Minibinder variants against a Clostridium NADPH-dependent FMN reductase family protein

The target is an NADPH-dependent FMN reductase family protein from Clostridium.

Target sequence: MRILIISDDSNKEDIGSKLQKKLVYKLQERNYNYKNYNIENSDLTHCIGCFKCWINTPGICIYDDLAREINNSIIWSDICILLTPVKFGCYSPTIKRVLDRSIGNILPFFKMINGEMHHAPRYDKYPQLVMIGYGEEITSQEEKTFQDLNRANAINFQKNMAKTYICRNIEEIDKIINDFIKFLENIGGDK

Starting binder sequence: GEEELDKLLEEAKEIIKKVEDKEEKEWLAIAASFYLYNFAKDNLGEEFAREQKFKFDEVLQNV

This is the structural model for those sequences.
């Protein structure tokens, strides 16, 4: 099982930093195969909406920056974890930039799968998306928005759901990580 | 109420105003507009919220 962690590190928030460190420590302790990216917004440019990754250079963004490596790591992974602060119920601009730059991993064509229309896959396999959102004042309305947005992104990963966690304080970190490890053990039952 | 909605709008504007990058501001404006729409829908009704959505978009994208 291959695990990818992409963390928004733009603002050095205490909850996010502790969550990322404890998550990485737990994966190391359990001897999981993982890659970790701590990303600031300046580490990659925003998507300009040119669609050249679909037409001119299929599967590859025209910008040669960290996003090319991240896009390869997404397809490499079985589990893709996005760790983000939540503002207005949404993931950060940095995580949005990662997701926007990743559209070359899918095709421009639509197909019907289980009665829903979504982009056709470019590759054989896509990771299970896991979204870990943090913030001290996340409301129930914002949590619902975050879940809905995460489900919409899971469709681009050829899944019908994203595993979503909300962390409102440091005291919740251990419970979230332990639940995530149980989730991994349930998936990793396939030997 | 409408007074609480106005407070939330002003708070969103202050958050977005502190961000310097144009692309980051645009995303936060979209997120905030949807957040305010949902607040208005749940508290003041869907028809009112739909009428206000244009205002939220215009105000937040020009911060």

All structures and binding effects described here come from computation, not from measurement.

The first step is E24→K, in the binder's second helix, where the glutamate hydrogen-bonds to target N41 and rests against N41 and P93. The variant is predicted to bind more weakly than the starting design and cannot be placed reliably on the target. Charge reversal is a plausible cause, since the positive target residue R97 lies nearby.

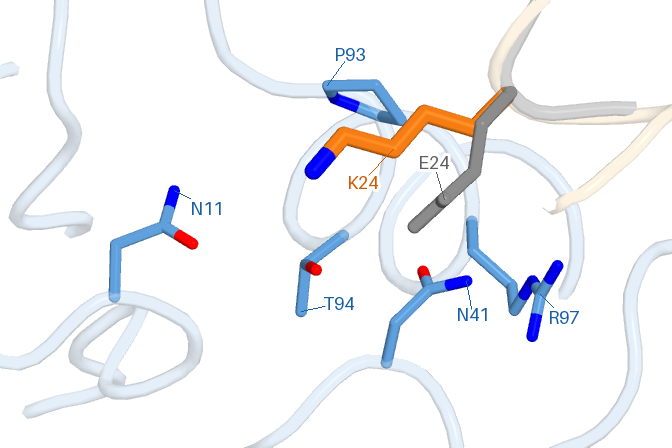
E24→K laid onto the earlier pose, with the old side chain in gray, the new one in orange and target residues, including N41, P93 and R97, in blue. Only one of the repeated predictions is pictured each time, with dashes for its possible hydrogen bonds; a bond that most other predictions lack is treated as absent in the text.

E24→M replaces the same glutamate, and its hydrogen bond to target N41, with a nonpolar side chain. Predicted binding is far weaker, with no dependable pose, and the starting design remains the parent. Methionine adds no positive charge, which suggests that losing the carboxylate is costly in itself.

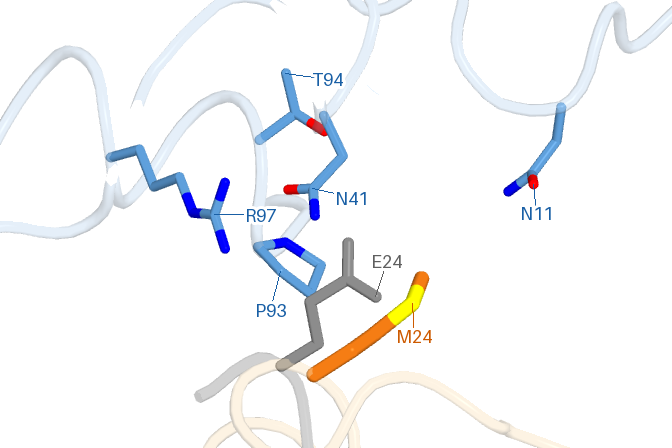
E24→M beside target N41, P93 and R97.

I15→E changes a residue in the binder's first helix that leans on target F88. This variant is predicted to bind more tightly and becomes the parent. The glutamate still touches F88 and adds a salt bridge to target K87, which binder L28 now contacts too. Its carbon stem probably preserves the packing while its charged tip pairs with the lysine.

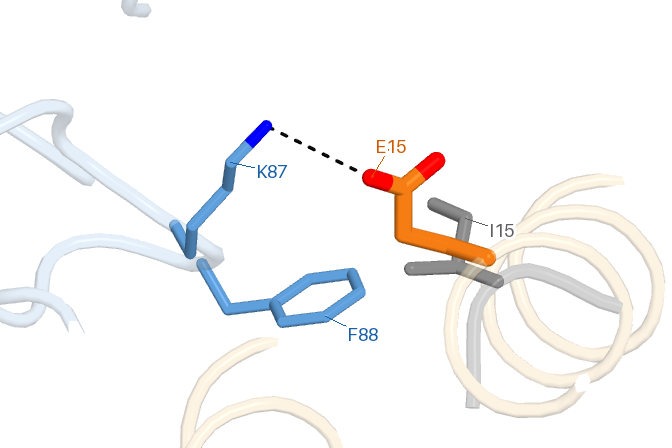
I15→E with target K87 and F88.

On this parent, E23→Q removes the charge from a second-helix residue lying against target H46. Predicted binding is about the same, and the mutation is not kept. Glutamine holds the H46 contact. Target R97 trades its salt bridge with binder D21 for one with binder E24, which loses its packing against target N41. These shifts may roughly cancel.

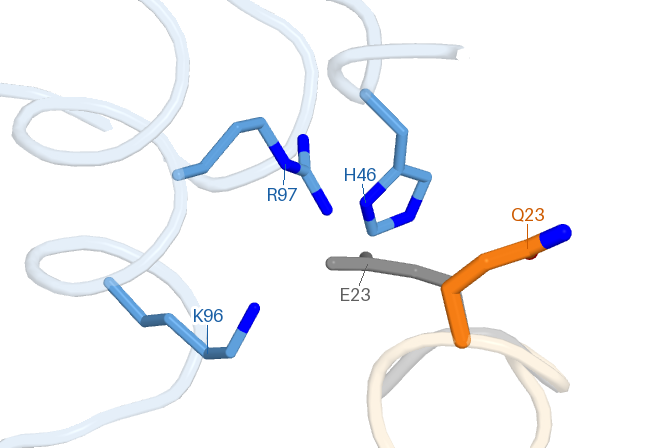
E23→Q near target H46, K96 and R97.

The next step pairs D21→E with W27→I. Binder D21, in a loop, forms a salt bridge with target R97. W27, on the second helix, touches target C90, Y91, P93, K96 and L149 and hydrogen-bonds to the Y91 backbone. The pair is predicted to bind far more weakly and yields no trustworthy pose. Isoleucine lacks both the broad ring and its hydrogen-bond donor, making it the likelier culprit, though neither mutation is tested alone.

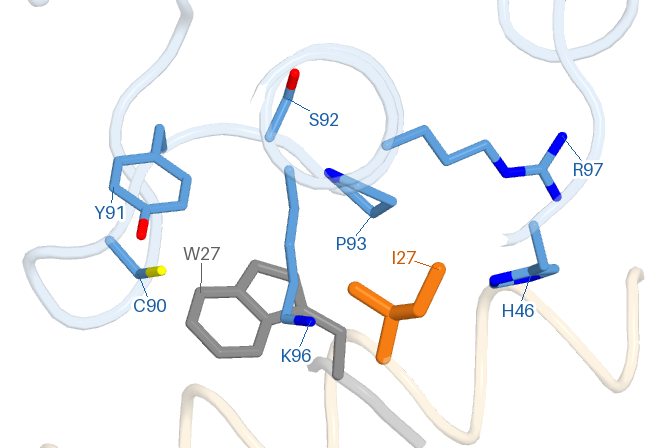
W27→I among target C90, Y91, P93 and K96.

E15→D shortens the binder side chain that meets target K87 and F88, while E24→K reverses the charge beside target N41 and P93. Modelled binding is far weaker, and the binder's placement is uncertain. The lysine was already unfavorable in the starting design. Aspartate may also reach K87 less easily, but its share is unresolved.

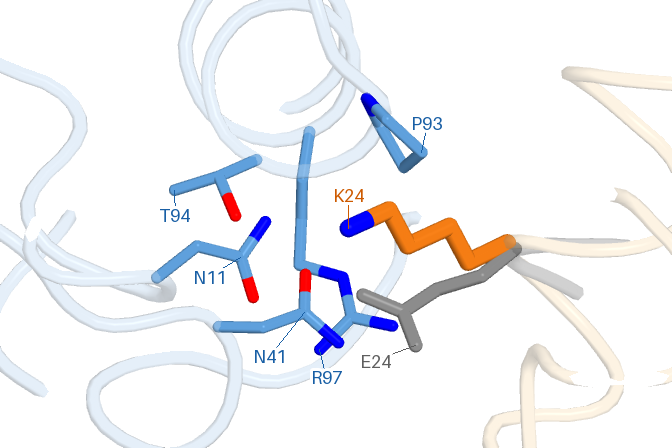
E24→K overlaid on the earlier pose, near target N41, P93 and R97.

A32→L enlarges a second-helix alanine that sits against target F88. With this single mutation, the binder is predicted to bind far more weakly. No convincing complex emerges, but the likely explanation is that the helix lies too close to the aromatic ring to leave room for leucine.

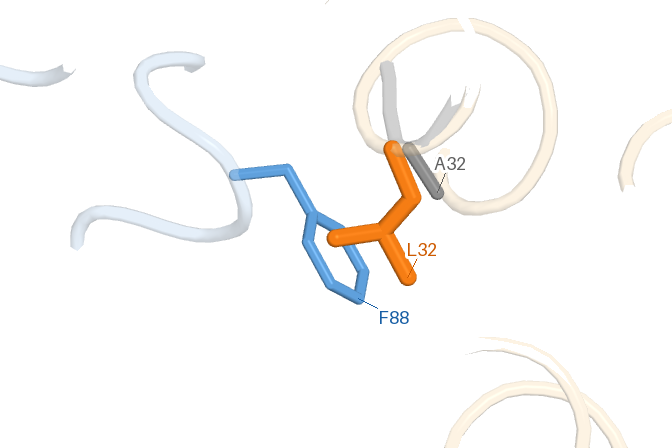
A32→L laid onto the earlier pose beside target F88.

E24→Y and Y35→W both alter the binder's second helix. E24 meets target N41 and P93, while Y35 touches target F88 and E142 and has a backbone hydrogen bond with Q141. The prediction is for much weaker binding. Y24 hydrogen-bonds to the target's Y91 backbone and contacts S92, P93 and K96, while binder W27 loses its own bond to Y91 and its contact with P93. W35 lies against target F88, Q141 and E142. Losing the acid and disturbing W27 may outweigh the contacts gained, although the two mutations cannot be separated.

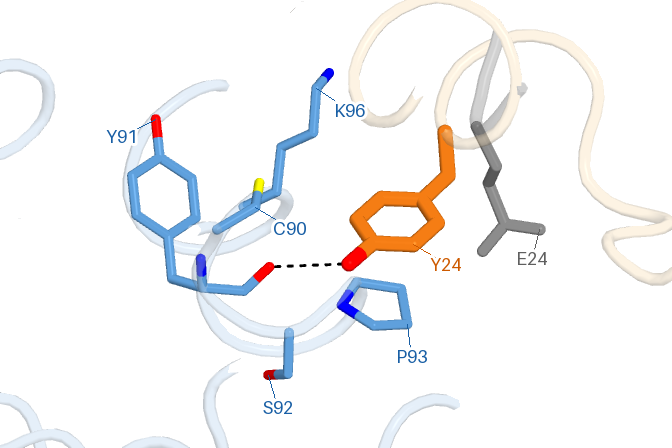
E24→Y with target Y91, S92, P93 and K96, the old binder laid onto the new pose.

A32→L, at the contact with target F88, is next combined with E58→I, at a third-helix position with no lasting target contact. This variant is predicted to bind far more weakly and has no reliable pose. Leucine alone caused a large loss, so little can be learned about position 58.

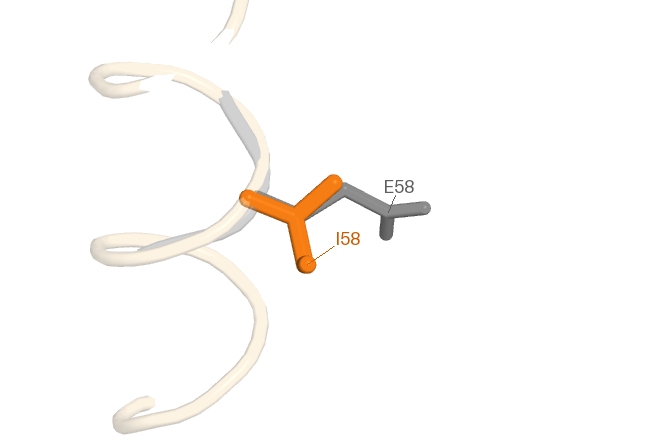
E58→I laid onto the earlier pose, with no target residue close enough to draw.

A12→M and D42→R change a first-helix alanine against target F88 and a second-helix aspartate that only grazes target Q141. Together they are expected to weaken binding greatly. M12 still meets F88, now joined by binder I16 and L28, and R42 hydrogen-bonds to Q141. These contacts do not explain the loss.

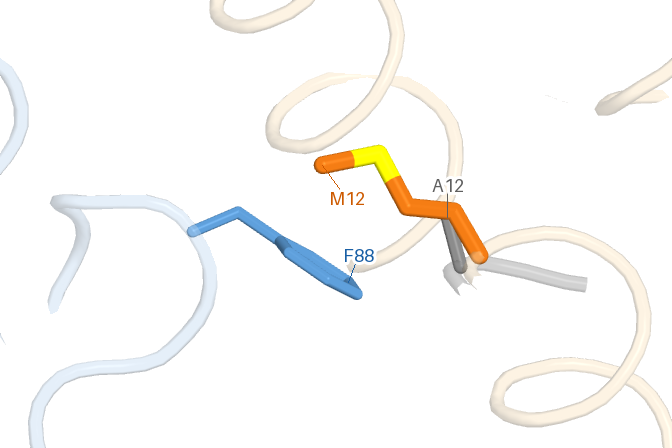
A12→M next to target F88.

Another step joins A32→L to N38→E, at second-helix positions that touch target F88 and Q141 respectively. Computed binding is far weaker than the parent's, with no well-defined pose. Crowding by leucine could account for this, leaving the glutamate's effect unknown.

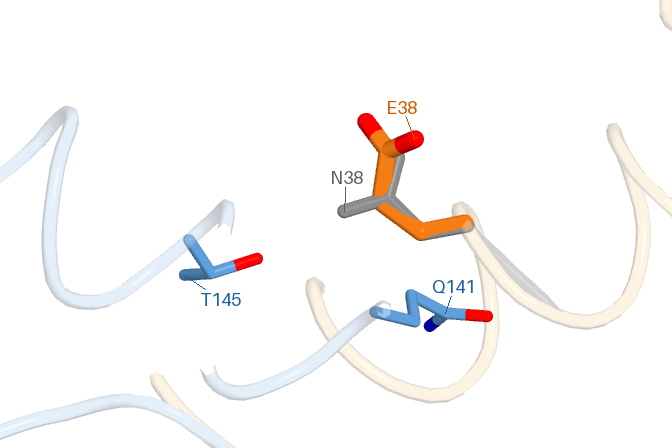
N38→E overlaid on the earlier pose, with target Q141 and T145.

E23→D and N38→A shorten the binder side chains resting on target H46 and Q141. Predicted binding is essentially unchanged, and the parent stays. Both contacts survive, D23 gains a salt bridge to target R97, and binder L28 reaches target F88. Both positions seem tolerant of smaller residues, unless opposing effects cancel.

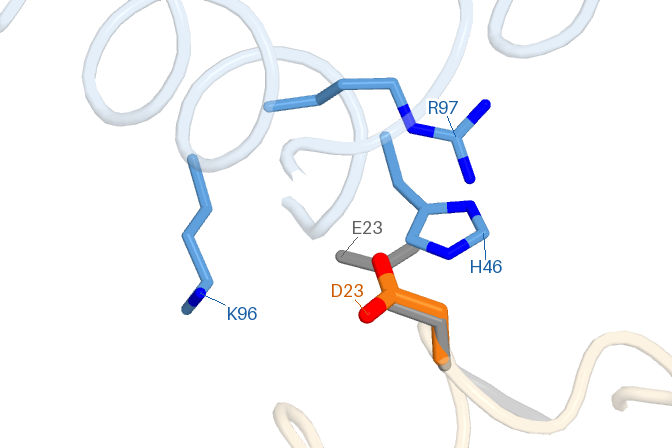
E23→D near target H46, K96 and R97.

E24→R comes with F39→W, also in the second helix. In the parent, E24 hydrogen-bonds to target N41, and F39 has a backbone hydrogen bond with target Q141. The variant is predicted to bind far more weakly and cannot be positioned with confidence. Repulsion between the new arginine and target R97 would fit the lysine result, though the tryptophan may contribute.

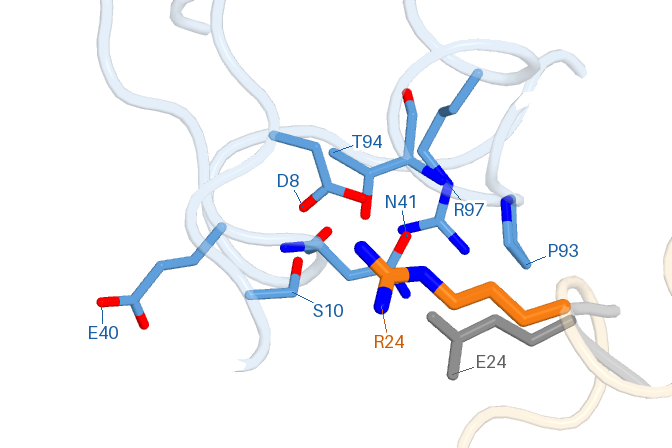
E24→R laid onto the earlier pose, among target E40, N41, P93 and R97.

A31→I and N38→W add bulk to the second helix, where A31 fits against target F88 and C90 and N38 touches target Q141. Much weaker binding is predicted, and no credible pose results. Isoleucine may crowd a close contact, as leucine seems to at position 32, but the tryptophan could also be responsible.

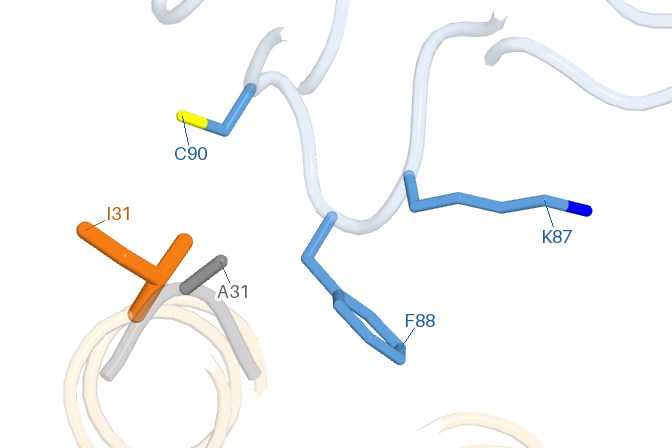
A31→I beside target K87, F88 and C90.

L28→Y and Y35→T add one ring to the second helix and remove another. L28 touches target K87 and P93, while Y35 meets target F88, Q141 and E142. This combination is predicted to bind far more weakly. Y28 keeps the leucine's partners and adds target F88 and C90, and T35 hydrogen-bonds to target T145 and the F88 backbone. Among other shifts, binder D21 loses its salt bridge to target R97. The new contacts may not repay that loss and the removal of the Y35 ring from F88, but neither mutation is isolated.

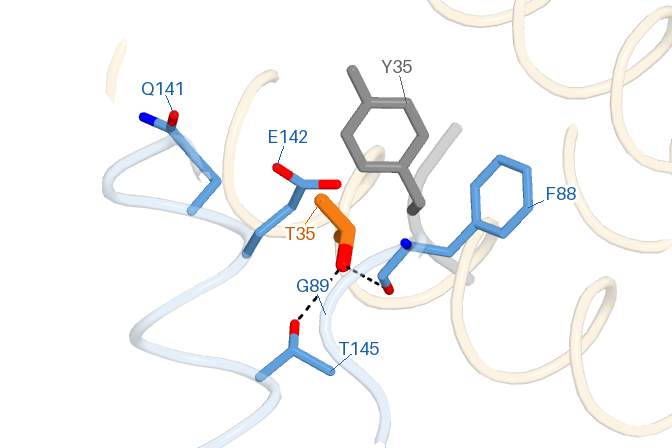
Y35→T with target F88, Q141, E142 and T145.

E24→D shortens the binder's acid at target N41 and P93, and F54→P alters a third-helix residue with no persistent target contact. The variant is predicted to bind more tightly, and both mutations are kept. D24 retains the N41 hydrogen bond and the P93 contact, adding a hydrogen bond to target H46 and a salt bridge to R97. Binder Y35 and F39 lose their backbone hydrogen bonds with target Q141. A better-placed carboxylate is a plausible reason for the gain. P54 makes no lasting contact either, but proline can reshape a helix, so the credit belongs to the pair.

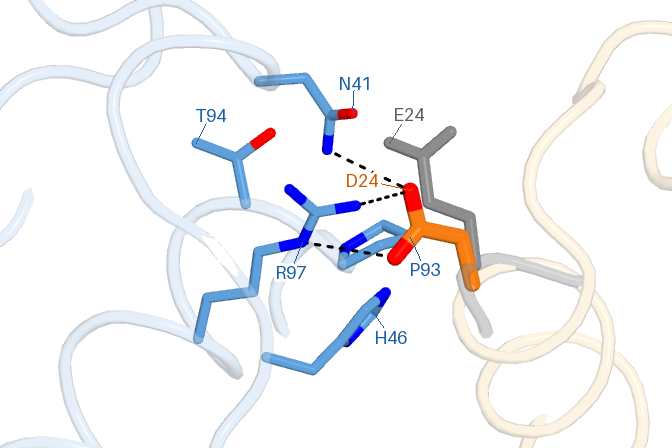
E24→D among target N41, H46, P93 and R97.

The best design overall carries I15→E, E24→D and F54→P. It is predicted to bind far more tightly than the starting design, with a confidently modelled interface.

Final binder sequence: GEEELDKLLEEAKEEIKKVEDKEDKEWLAIAASFYLYNFAKDNLGEEFAREQKPKFDEVLQNV

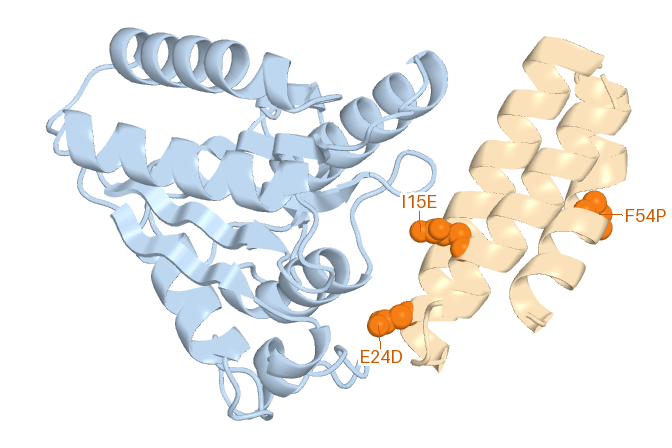
The whole final complex, with the target in pale blue, the binder in pale orange and the side chains that differ from the start as orange spheres.

The predictions favor a binder that lays its second helix across target F88, C90 and P93 and offers acids to the nearby positive charges. Binder position 15 suits glutamate, which reaches target K87 while touching F88. Position 24 suits an acid, with aspartate engaging target N41, H46 and R97 in the best design, alongside binder D21. Every variant with a basic or uncharged residue at 24 is predicted to bind more weakly.

Along the rest of that helix, the predictions favor a small residue at 32 and, on the less direct evidence of paired mutations, keeping the aromatic W27 and Y35, the aliphatic L28 and the small A31. Binder position 23 accepts similar polar residues, and 38 appears to accept alanine. The changes to avoid are removing the acid at 24, stripping the rings from 27 or 35, and adding bulk against target F88, most clearly at binder position 32 and possibly at 12 and 31.